# Antibody Fv design against an ACT domain-containing protein from Flavobacteriaceae

Target sequence: MNEELSKVVVTLNNKKGIDGLLNTAERFGATQITNYEGIGGRPVFEFSIVAAKEDKFAAALKSEFVDVTAKK

Starting heavy chain (HC) and light chain (LC), each numbered sequentially: VH: EVQLVESGAEVKKPGASVKVSCKASGYTYKYYGIHWVRQAPGQRLEWMGWISFYFGNAKYSQKFQDRVTITRDTSASTAYMELSSLRSEDTAIYYCARPDNDYDDDDDDDDDEALEYWGQGTLVTVSS VL: QSALTQPASVSGSPGQSITISCTGTSSNIGNYDYVSWFQQHPGKAPKLMLYDVSKRPSGVSSRFSGSKSGNTASLTISGLQAEDEADYYCSSNTDDGRRVFGGGTKLTVL

Backbone model:
Amino acid sequence: MNEELSKVVVTLNNKKGIDGLLNTAERFGATQITNYEGIGGRPVFEFSIVAAKEDKFAAALKSEFVDVTAKK
Amino acid sequence: EVQLVESGAEVKKPGASVKVSCKASGYTYKYYGIHWVRQAPGQRLEWMGWISFYFGNAKYSQKFQDRVTITRDTSASTAYMELSSLRSEDTAIYYCARPDNDYDDDDDDDDDEALEYWGQGTLVTVSS
Amino acid sequence: QSALTQPASVSGSPGQSITISCTGTSSNIGNYDYVSWFQQHPGKAPKLMLYDVSKRPSGVSSRFSGSKSGNTASLTISGLQAEDEADYYCSSNTDDGRRVFGGGTKLTVL
Repeated sequence: MNEELSKVVVTLNNKKGIDGLLNTAERFGATQITNYEGIGGRPVFEFSIVAAKEDKFAAALKSEFVDVTAKK
Repeated sequence: EVQLVESGAEVKKPGASVKVSCKASGYTYKYYGIHWVRQAPGQRLEWMGWISFYFGNAKYSQKFQDRVTITRDTSASTAYMELSSLRSEDTAIYYCARPDNDYDDDDDDDDDEALEYWGQGTLVTVSS
Repeated sequence: QSALTQPASVSGSPGQSITISCTGTSSNIGNYDYVSWFQQHPGKAPKLMLYDVSKRPSGVSSRFSGSKSGNTASLTISGLQAEDEADYYCSSNTDDGRRVFGGGTKLTVL
């Protein structure tokens, strides 16, 4: 039982990045928990992901997007 | 052009609920949100909450979170705000609003997060 | 009541410049550049005049300008006209991603 889940919180600079973010999340099997407008009205998405994939997912987000926070 | 058209004025008694609708039309980027802002007579604007139209989840101000529910119907391009347990101090004009989220070109100015489009407002009167 | 503080009223004569202040905290104004300003005439919905402190939407006169210093944002209207007589609201986000408005300022021309 054995798959531990981790939560990754992602803030985008603007809404233009949403399609790209969702595509990246799909590639890593990350499931969207929620979204909202964060500080400045910027889109925020929270994902659940298998913990073993978290570091690779976070690295991909950092290479593709500006503001990434990974936390459980 | 984006237009937001709200439902008509309502008269309610204390303890009742009200549901205001906001129909969006015009070009709309897929991931837009609808905000709800109210204004009591002679008073300031108050942010009540927001809904992600595409995803369907909502976020509320702390003041209203126990009494407000924001929903949407994607087939009707319509958002709803329902306020329950009405009091006389809930007498106000209820606005829906959204940012300019036109994602059809490379111009960064089209991607602002400020509330550019507003409905005409719905007067809700709560009288005993 | 409001997390953002504005003067209740300001006044000016046609052709003059006036400034409306909007004071908050580091968490909603000082650390971020997301202040918006709205104009509201009686019986009308608010109209966005400025966003991101100083940017104007298409169709807004360059007589409207904005700035920020510390925890205080300012709206300046130059070349004041009778049509500028309205209520003015500032707005920003809080650290938790919710929006807040100022208490509003009634601008009287003459």

All structures here are computed, and the binding changes reflect a model's assessment of each variant's interface rather than measurements.

1. HC W50F alters a CDR-H2 tryptophan that lies against target N35, Y36 and E37 and hydrogen-bonds to E37. Compared with the template (the best design so far, here the starting one), this candidate is expected to reduce affinity. It cannot be placed reliably on the target. Phenylalanine has a smaller ring and no NH to donate to E37, and either difference could matter.

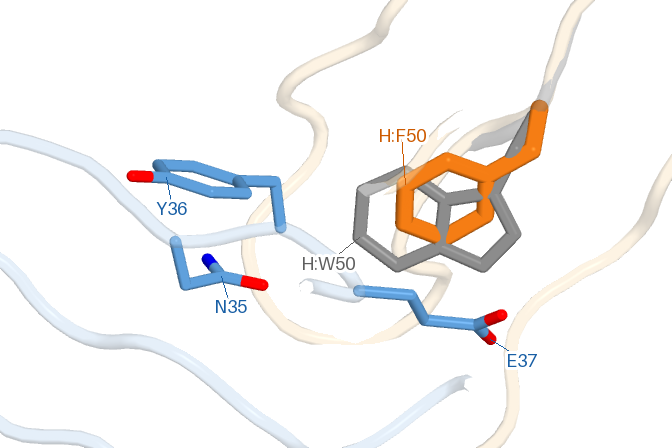
HC W50F overlaid on the template's pose beside target N35, Y36 and E37, with the old side chain gray, the new one orange and target residues blue. Here and below, any dashes link polar atoms that lie close in one sampled model; the description keeps to bonds found in a majority of the models.

2. HC S52T adds a methyl group to a CDR-H2 serine that hydrogen-bonds to target N35. The substitution is expected to reduce affinity, and the binding mode becomes uncertain. Threonine keeps a hydroxyl, so the difficulty may be room for a branched side chain.

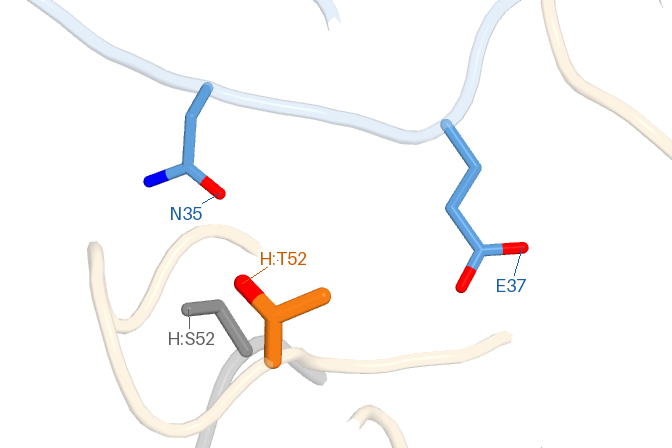
HC S52T overlaid on the template's pose near target N35 and E37.

3. HC Y31F removes the hydroxyl from a CDR-H1 tyrosine that rests on target helix residues I18, D19 and L22 and hydrogen-bonds to D19. A reduction in affinity is expected. No dependable model of the complex emerges, but the result suggests that the ring needs its polar link to D19.

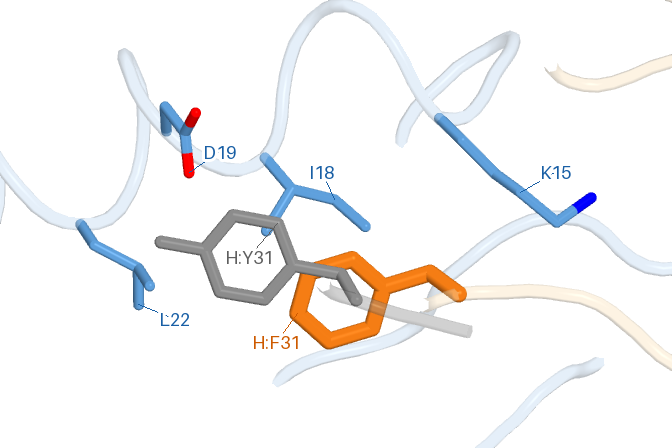
HC Y31F with target K15, I18, D19 and L22.

4. LC Y32Q replaces a CDR-L1 tyrosine that leans on target I39. This candidate is expected to reduce affinity, and its position on the target is unclear. A flexible, polar glutamine probably covers the hydrophobic isoleucine less well than a flat ring does.

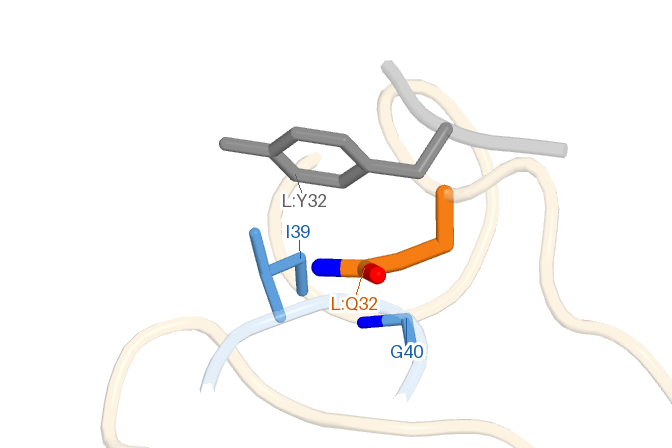
LC Y32Q overlaid on the template's pose next to target I39 and G40.

5. HC F55M changes the CDR-H2 phenylalanine nestled among target L22, Q32, N35 and F45. The methionine is expected to reduce affinity, and its contacts cannot be assigned with confidence. Although still hydrophobic, it may lack the breadth and rigidity to fill this patch between helix and strands.

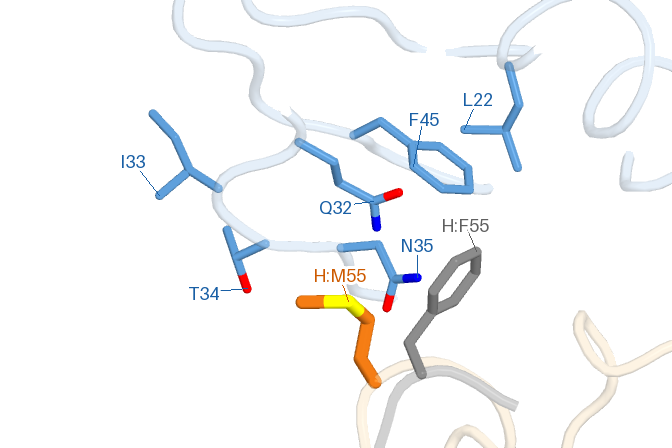
HC F55M with target L22, Q32, I33, T34, N35 and F45.

6. LC Y34F takes the hydroxyl off a CDR-L1 tyrosine that contacts target I39, G40 and R42 and hydrogen-bonds to R42. Affinity is expected to fall, and the model settles on no clear arrangement. Phenylalanine cannot form that hydrogen bond, so the polar tip of the ring plausibly contributes.

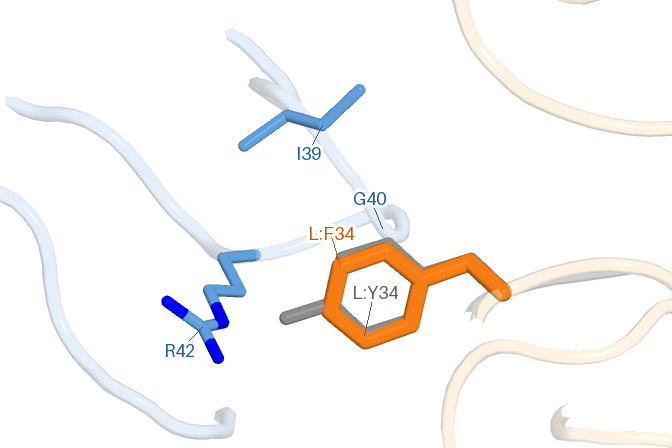
LC Y34F with target I39, G40 and R42.

7. HC Y29F modifies a CDR-H1 tyrosine that lies along target K15. It is expected to reduce affinity and leaves the docking uncertain. The tyrosine has no hydrogen bond to the target to lose, so its contacts do not explain the result.

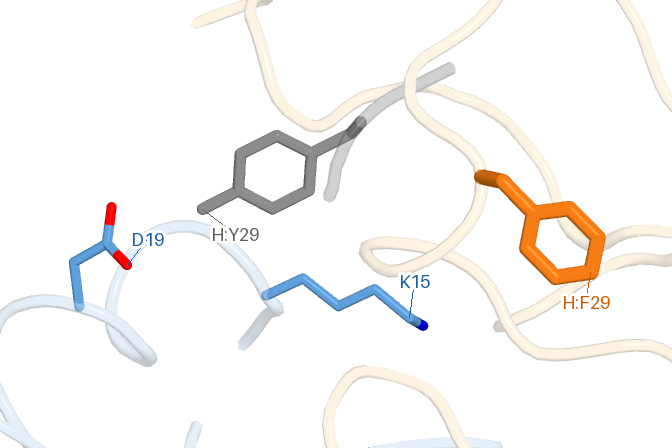
HC Y29F overlaid on the template's pose near target K15 and D19.

8. HC Y29M exchanges the same ring, which rests against target K15, for a flexible thioether side chain. Lower affinity is expected, with no trustworthy placement. Since neither phenylalanine nor methionine stands in for tyrosine, hydrophobicity alone seems insufficient here.

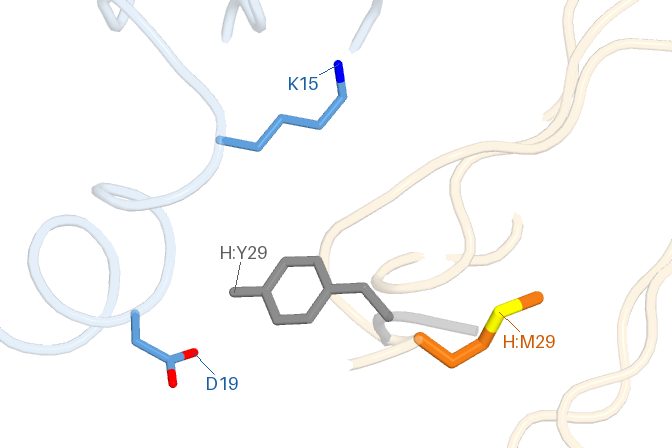
HC Y29M with target K15 and D19.

9. HC Y31L puts leucine in place of the tyrosine that covers target I18, D19 and L22 and bonds to D19. The candidate is expected to reduce affinity, and its complex is poorly defined. Leucine could suit the helix's nonpolar residues but, like phenylalanine, offers D19 no side-chain donor, which may be their shared weakness.

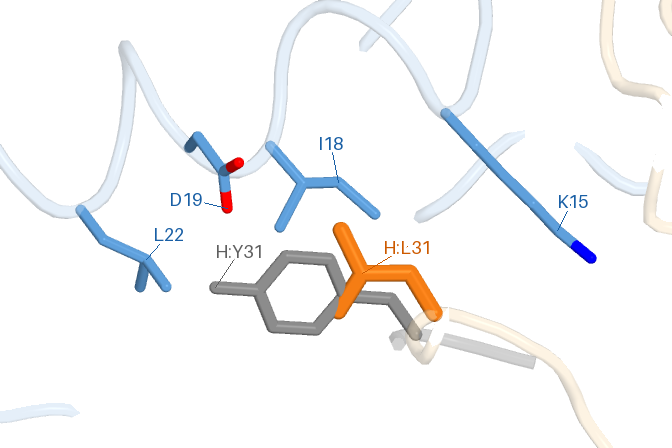
HC Y31L with target K15, I18, D19 and L22.

10. LC Y34M removes both ring and hydroxyl from the position facing target I39, G40 and R42. This substitution is expected to reduce affinity. The new contacts are uncertain, but together with LC Y34F the result points to a preference for tyrosine's combination of shape and polarity.

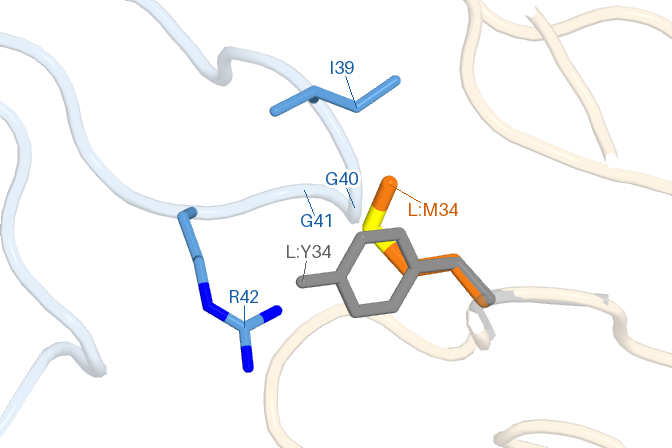
LC Y34M overlaid on the template's pose beside target I39, G40, G41 and R42.

11. HC S52N offers an amide in place of the serine hydroxyl that bonds to target N35. Reduced affinity is expected, and no convincing binding geometry is found. Threonine and asparagine can both hydrogen-bond but are larger than serine, which suggests that space is tight.

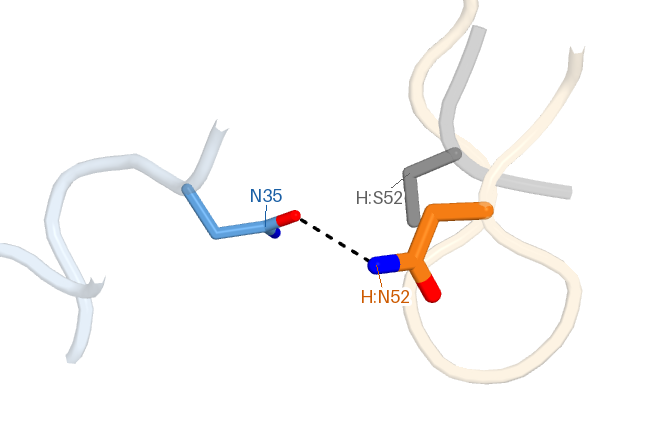
HC S52N with target N35.

12. HC N101D places a negative charge on a CDR-H3 residue that only grazes target K15. It is expected to enhance affinity and becomes the template. The aspartate also makes only slight contact with K15, while HC E113 loses both its salt bridge to K15 and its unfavorable proximity to target E37. The gain may come from attraction to the lysine or from relief of that acid–acid repulsion.

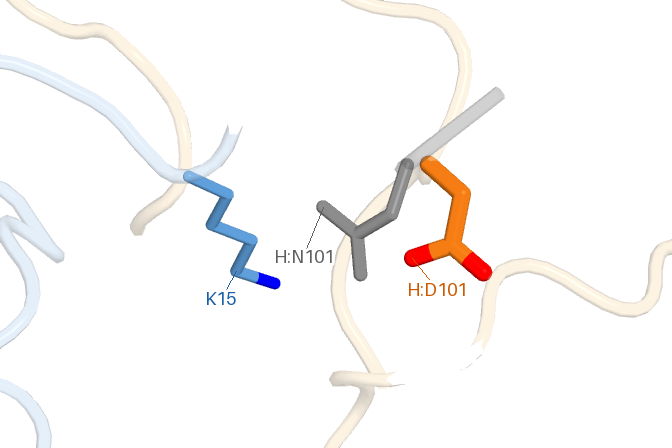
HC N101D with target K15.

13. HC D102G strips the side chain from the next CDR-H3 residue, which has no persistent contact with the target. Against the new template, it is expected to reduce affinity, and the bound orientation is no longer well determined. Direct contacts offer no explanation, though glycine might loosen the loop.

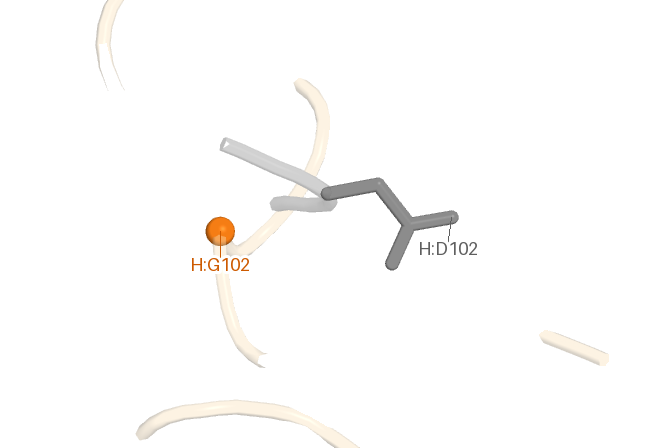
HC D102G, with no target residue close enough to draw.

14. LC D95E lengthens a CDR-L3 acid that does not consistently reach the target. This candidate is expected to enhance affinity and is carried forward alongside HC N101D. The glutamate just brushes target I39. With the charge unchanged, the extra methylene may supply useful reach, although so light a contact is only a partial explanation.

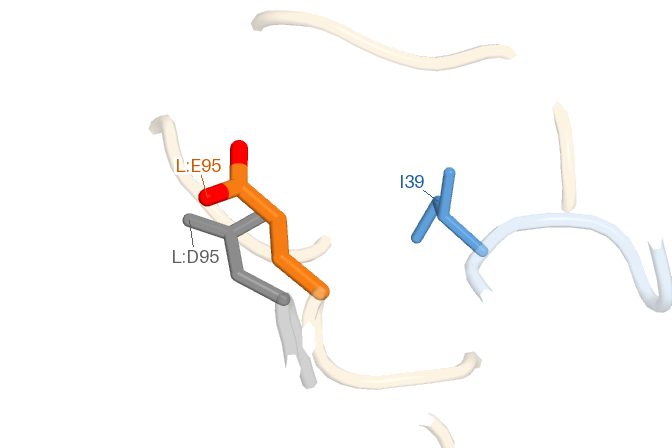
LC D95E with target I39.

15. HC Y103Q replaces a CDR-H3 tyrosine that sits against target K16. It is expected to leave affinity about unchanged, so the template keeps its tyrosine. Glutamine only skims K16, and two hydrogen bonds disappear elsewhere: the backbone bond between HC Y31 and target K15, and the bond from HC N57 to target T34. The ring's contact with K16 appears to add little.

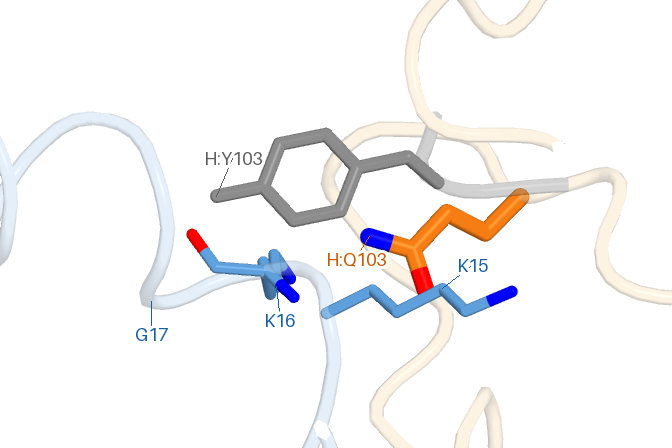
HC Y103Q with target K15, K16 and G17.

16. HC K30H changes a CDR-H1 lysine that forms a salt bridge with target D19 in the current template. The substitution is expected to reduce affinity. Histidine makes no lasting contact with the target, probably because it is shorter and mostly uncharged at neutral pH.

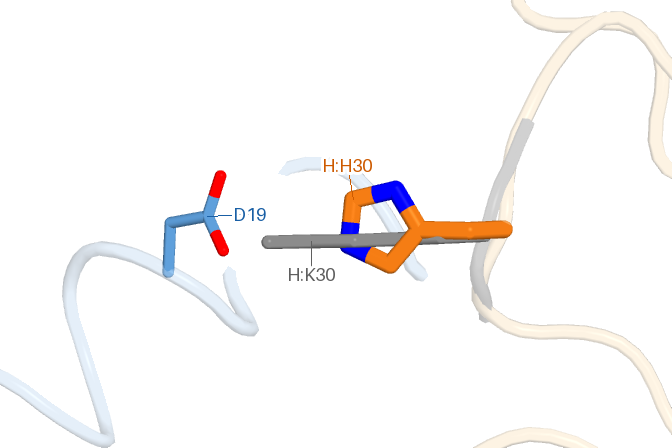
HC K30H with target D19.

17. LC Y34W enlarges the tyrosine that now contacts target I39 and G40 but no longer bonds to R42. This candidate is expected to reduce affinity sharply, and it cannot be docked with any certainty. The indole may be too bulky beside the glycine-rich turn. With phenylalanine and methionine also disfavored, tyrosine's particular fit seems to matter beyond any single hydrogen bond.

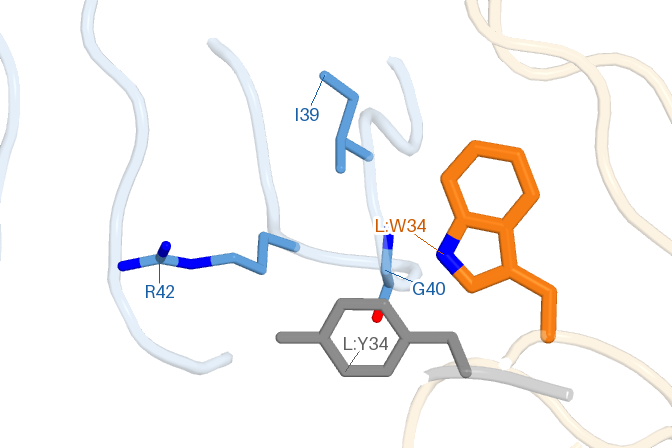
LC Y34W with target I39, G40 and R42.

18. HC P99R introduces a long, basic side chain at a CDR-H3 proline that has no regular contact with the target. It is expected to enhance affinity and is kept. The arginine lies against target E37 and G41, forming a salt bridge with E37 and a hydrogen bond to the G41 backbone. These interactions likely outweigh its closeness to the positive charge of target K15.

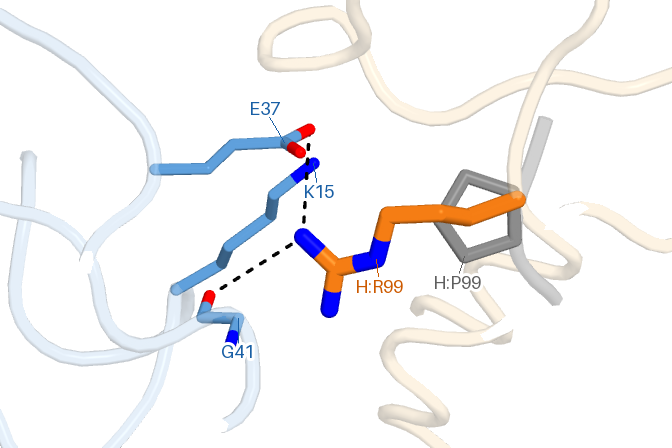
HC P99R with target K15, E37 and G41.

The best design overall is candidate 18, which combines HC N101D, LC D95E and HC P99R. It is expected to enhance affinity greatly over the starting design, and its modelled interface is moderately confident. In this complex, HC D101 forms a salt bridge with target K15, and LC E95 rests against target I39.

Final sequences: VH: EVQLVESGAEVKKPGASVKVSCKASGYTYKYYGIHWVRQAPGQRLEWMGWISFYFGNAKYSQKFQDRVTITRDTSASTAYMELSSLRSEDTAIYYCARRDDDYDDDDDDDDDEALEYWGQGTLVTVSS VL: QSALTQPASVSGSPGQSITISCTGTSSNIGNYDYVSWFQQHPGKAPKLMLYDVSKRPSGVSSRFSGSKSGNTASLTISGLQAEDEADYYCSSNTEDGRRVFGGGTKLTVL

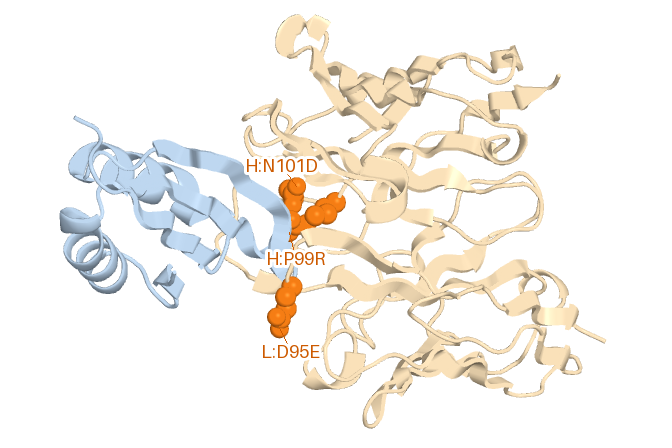
The final complex, with the target pale blue, the binder pale orange and side chains that differ from the start as orange spheres.

Against this target, the predictions favor matching the exposed charges. Target E37 takes salt bridges from HC R99 and LC R99, plus hydrogen bonds from HC H35 and HC W50. Target K15 suits an acid at HC 101, and target D19 suits a long, basic residue at HC 30 together with tyrosine at HC 31.

The modelled interface also favors specific aromatics: HC W50 along the target's N35–E37 strand, HC F55 against target L22 and F45, and tyrosines at LC 32 and LC 34 over target I39, with glutamate at LC 95 alongside. HC N57 adds hydrogen bonds to target T34 and N35, though it is never varied. Tyrosine at HC 29 and serine at HC 52 are preferred in the starting design, although neither is a clear contact in the final one.

The predictions argue against removing the hydroxyls of the CDR1 tyrosines, trading these rings for flexible side chains, enlarging HC S52 or LC Y34, and placing glycine at HC 102, while HC 103 tolerates glutamine. All the predicted gains come from charged residues at CDR3 positions that previously made little or no contact with the target.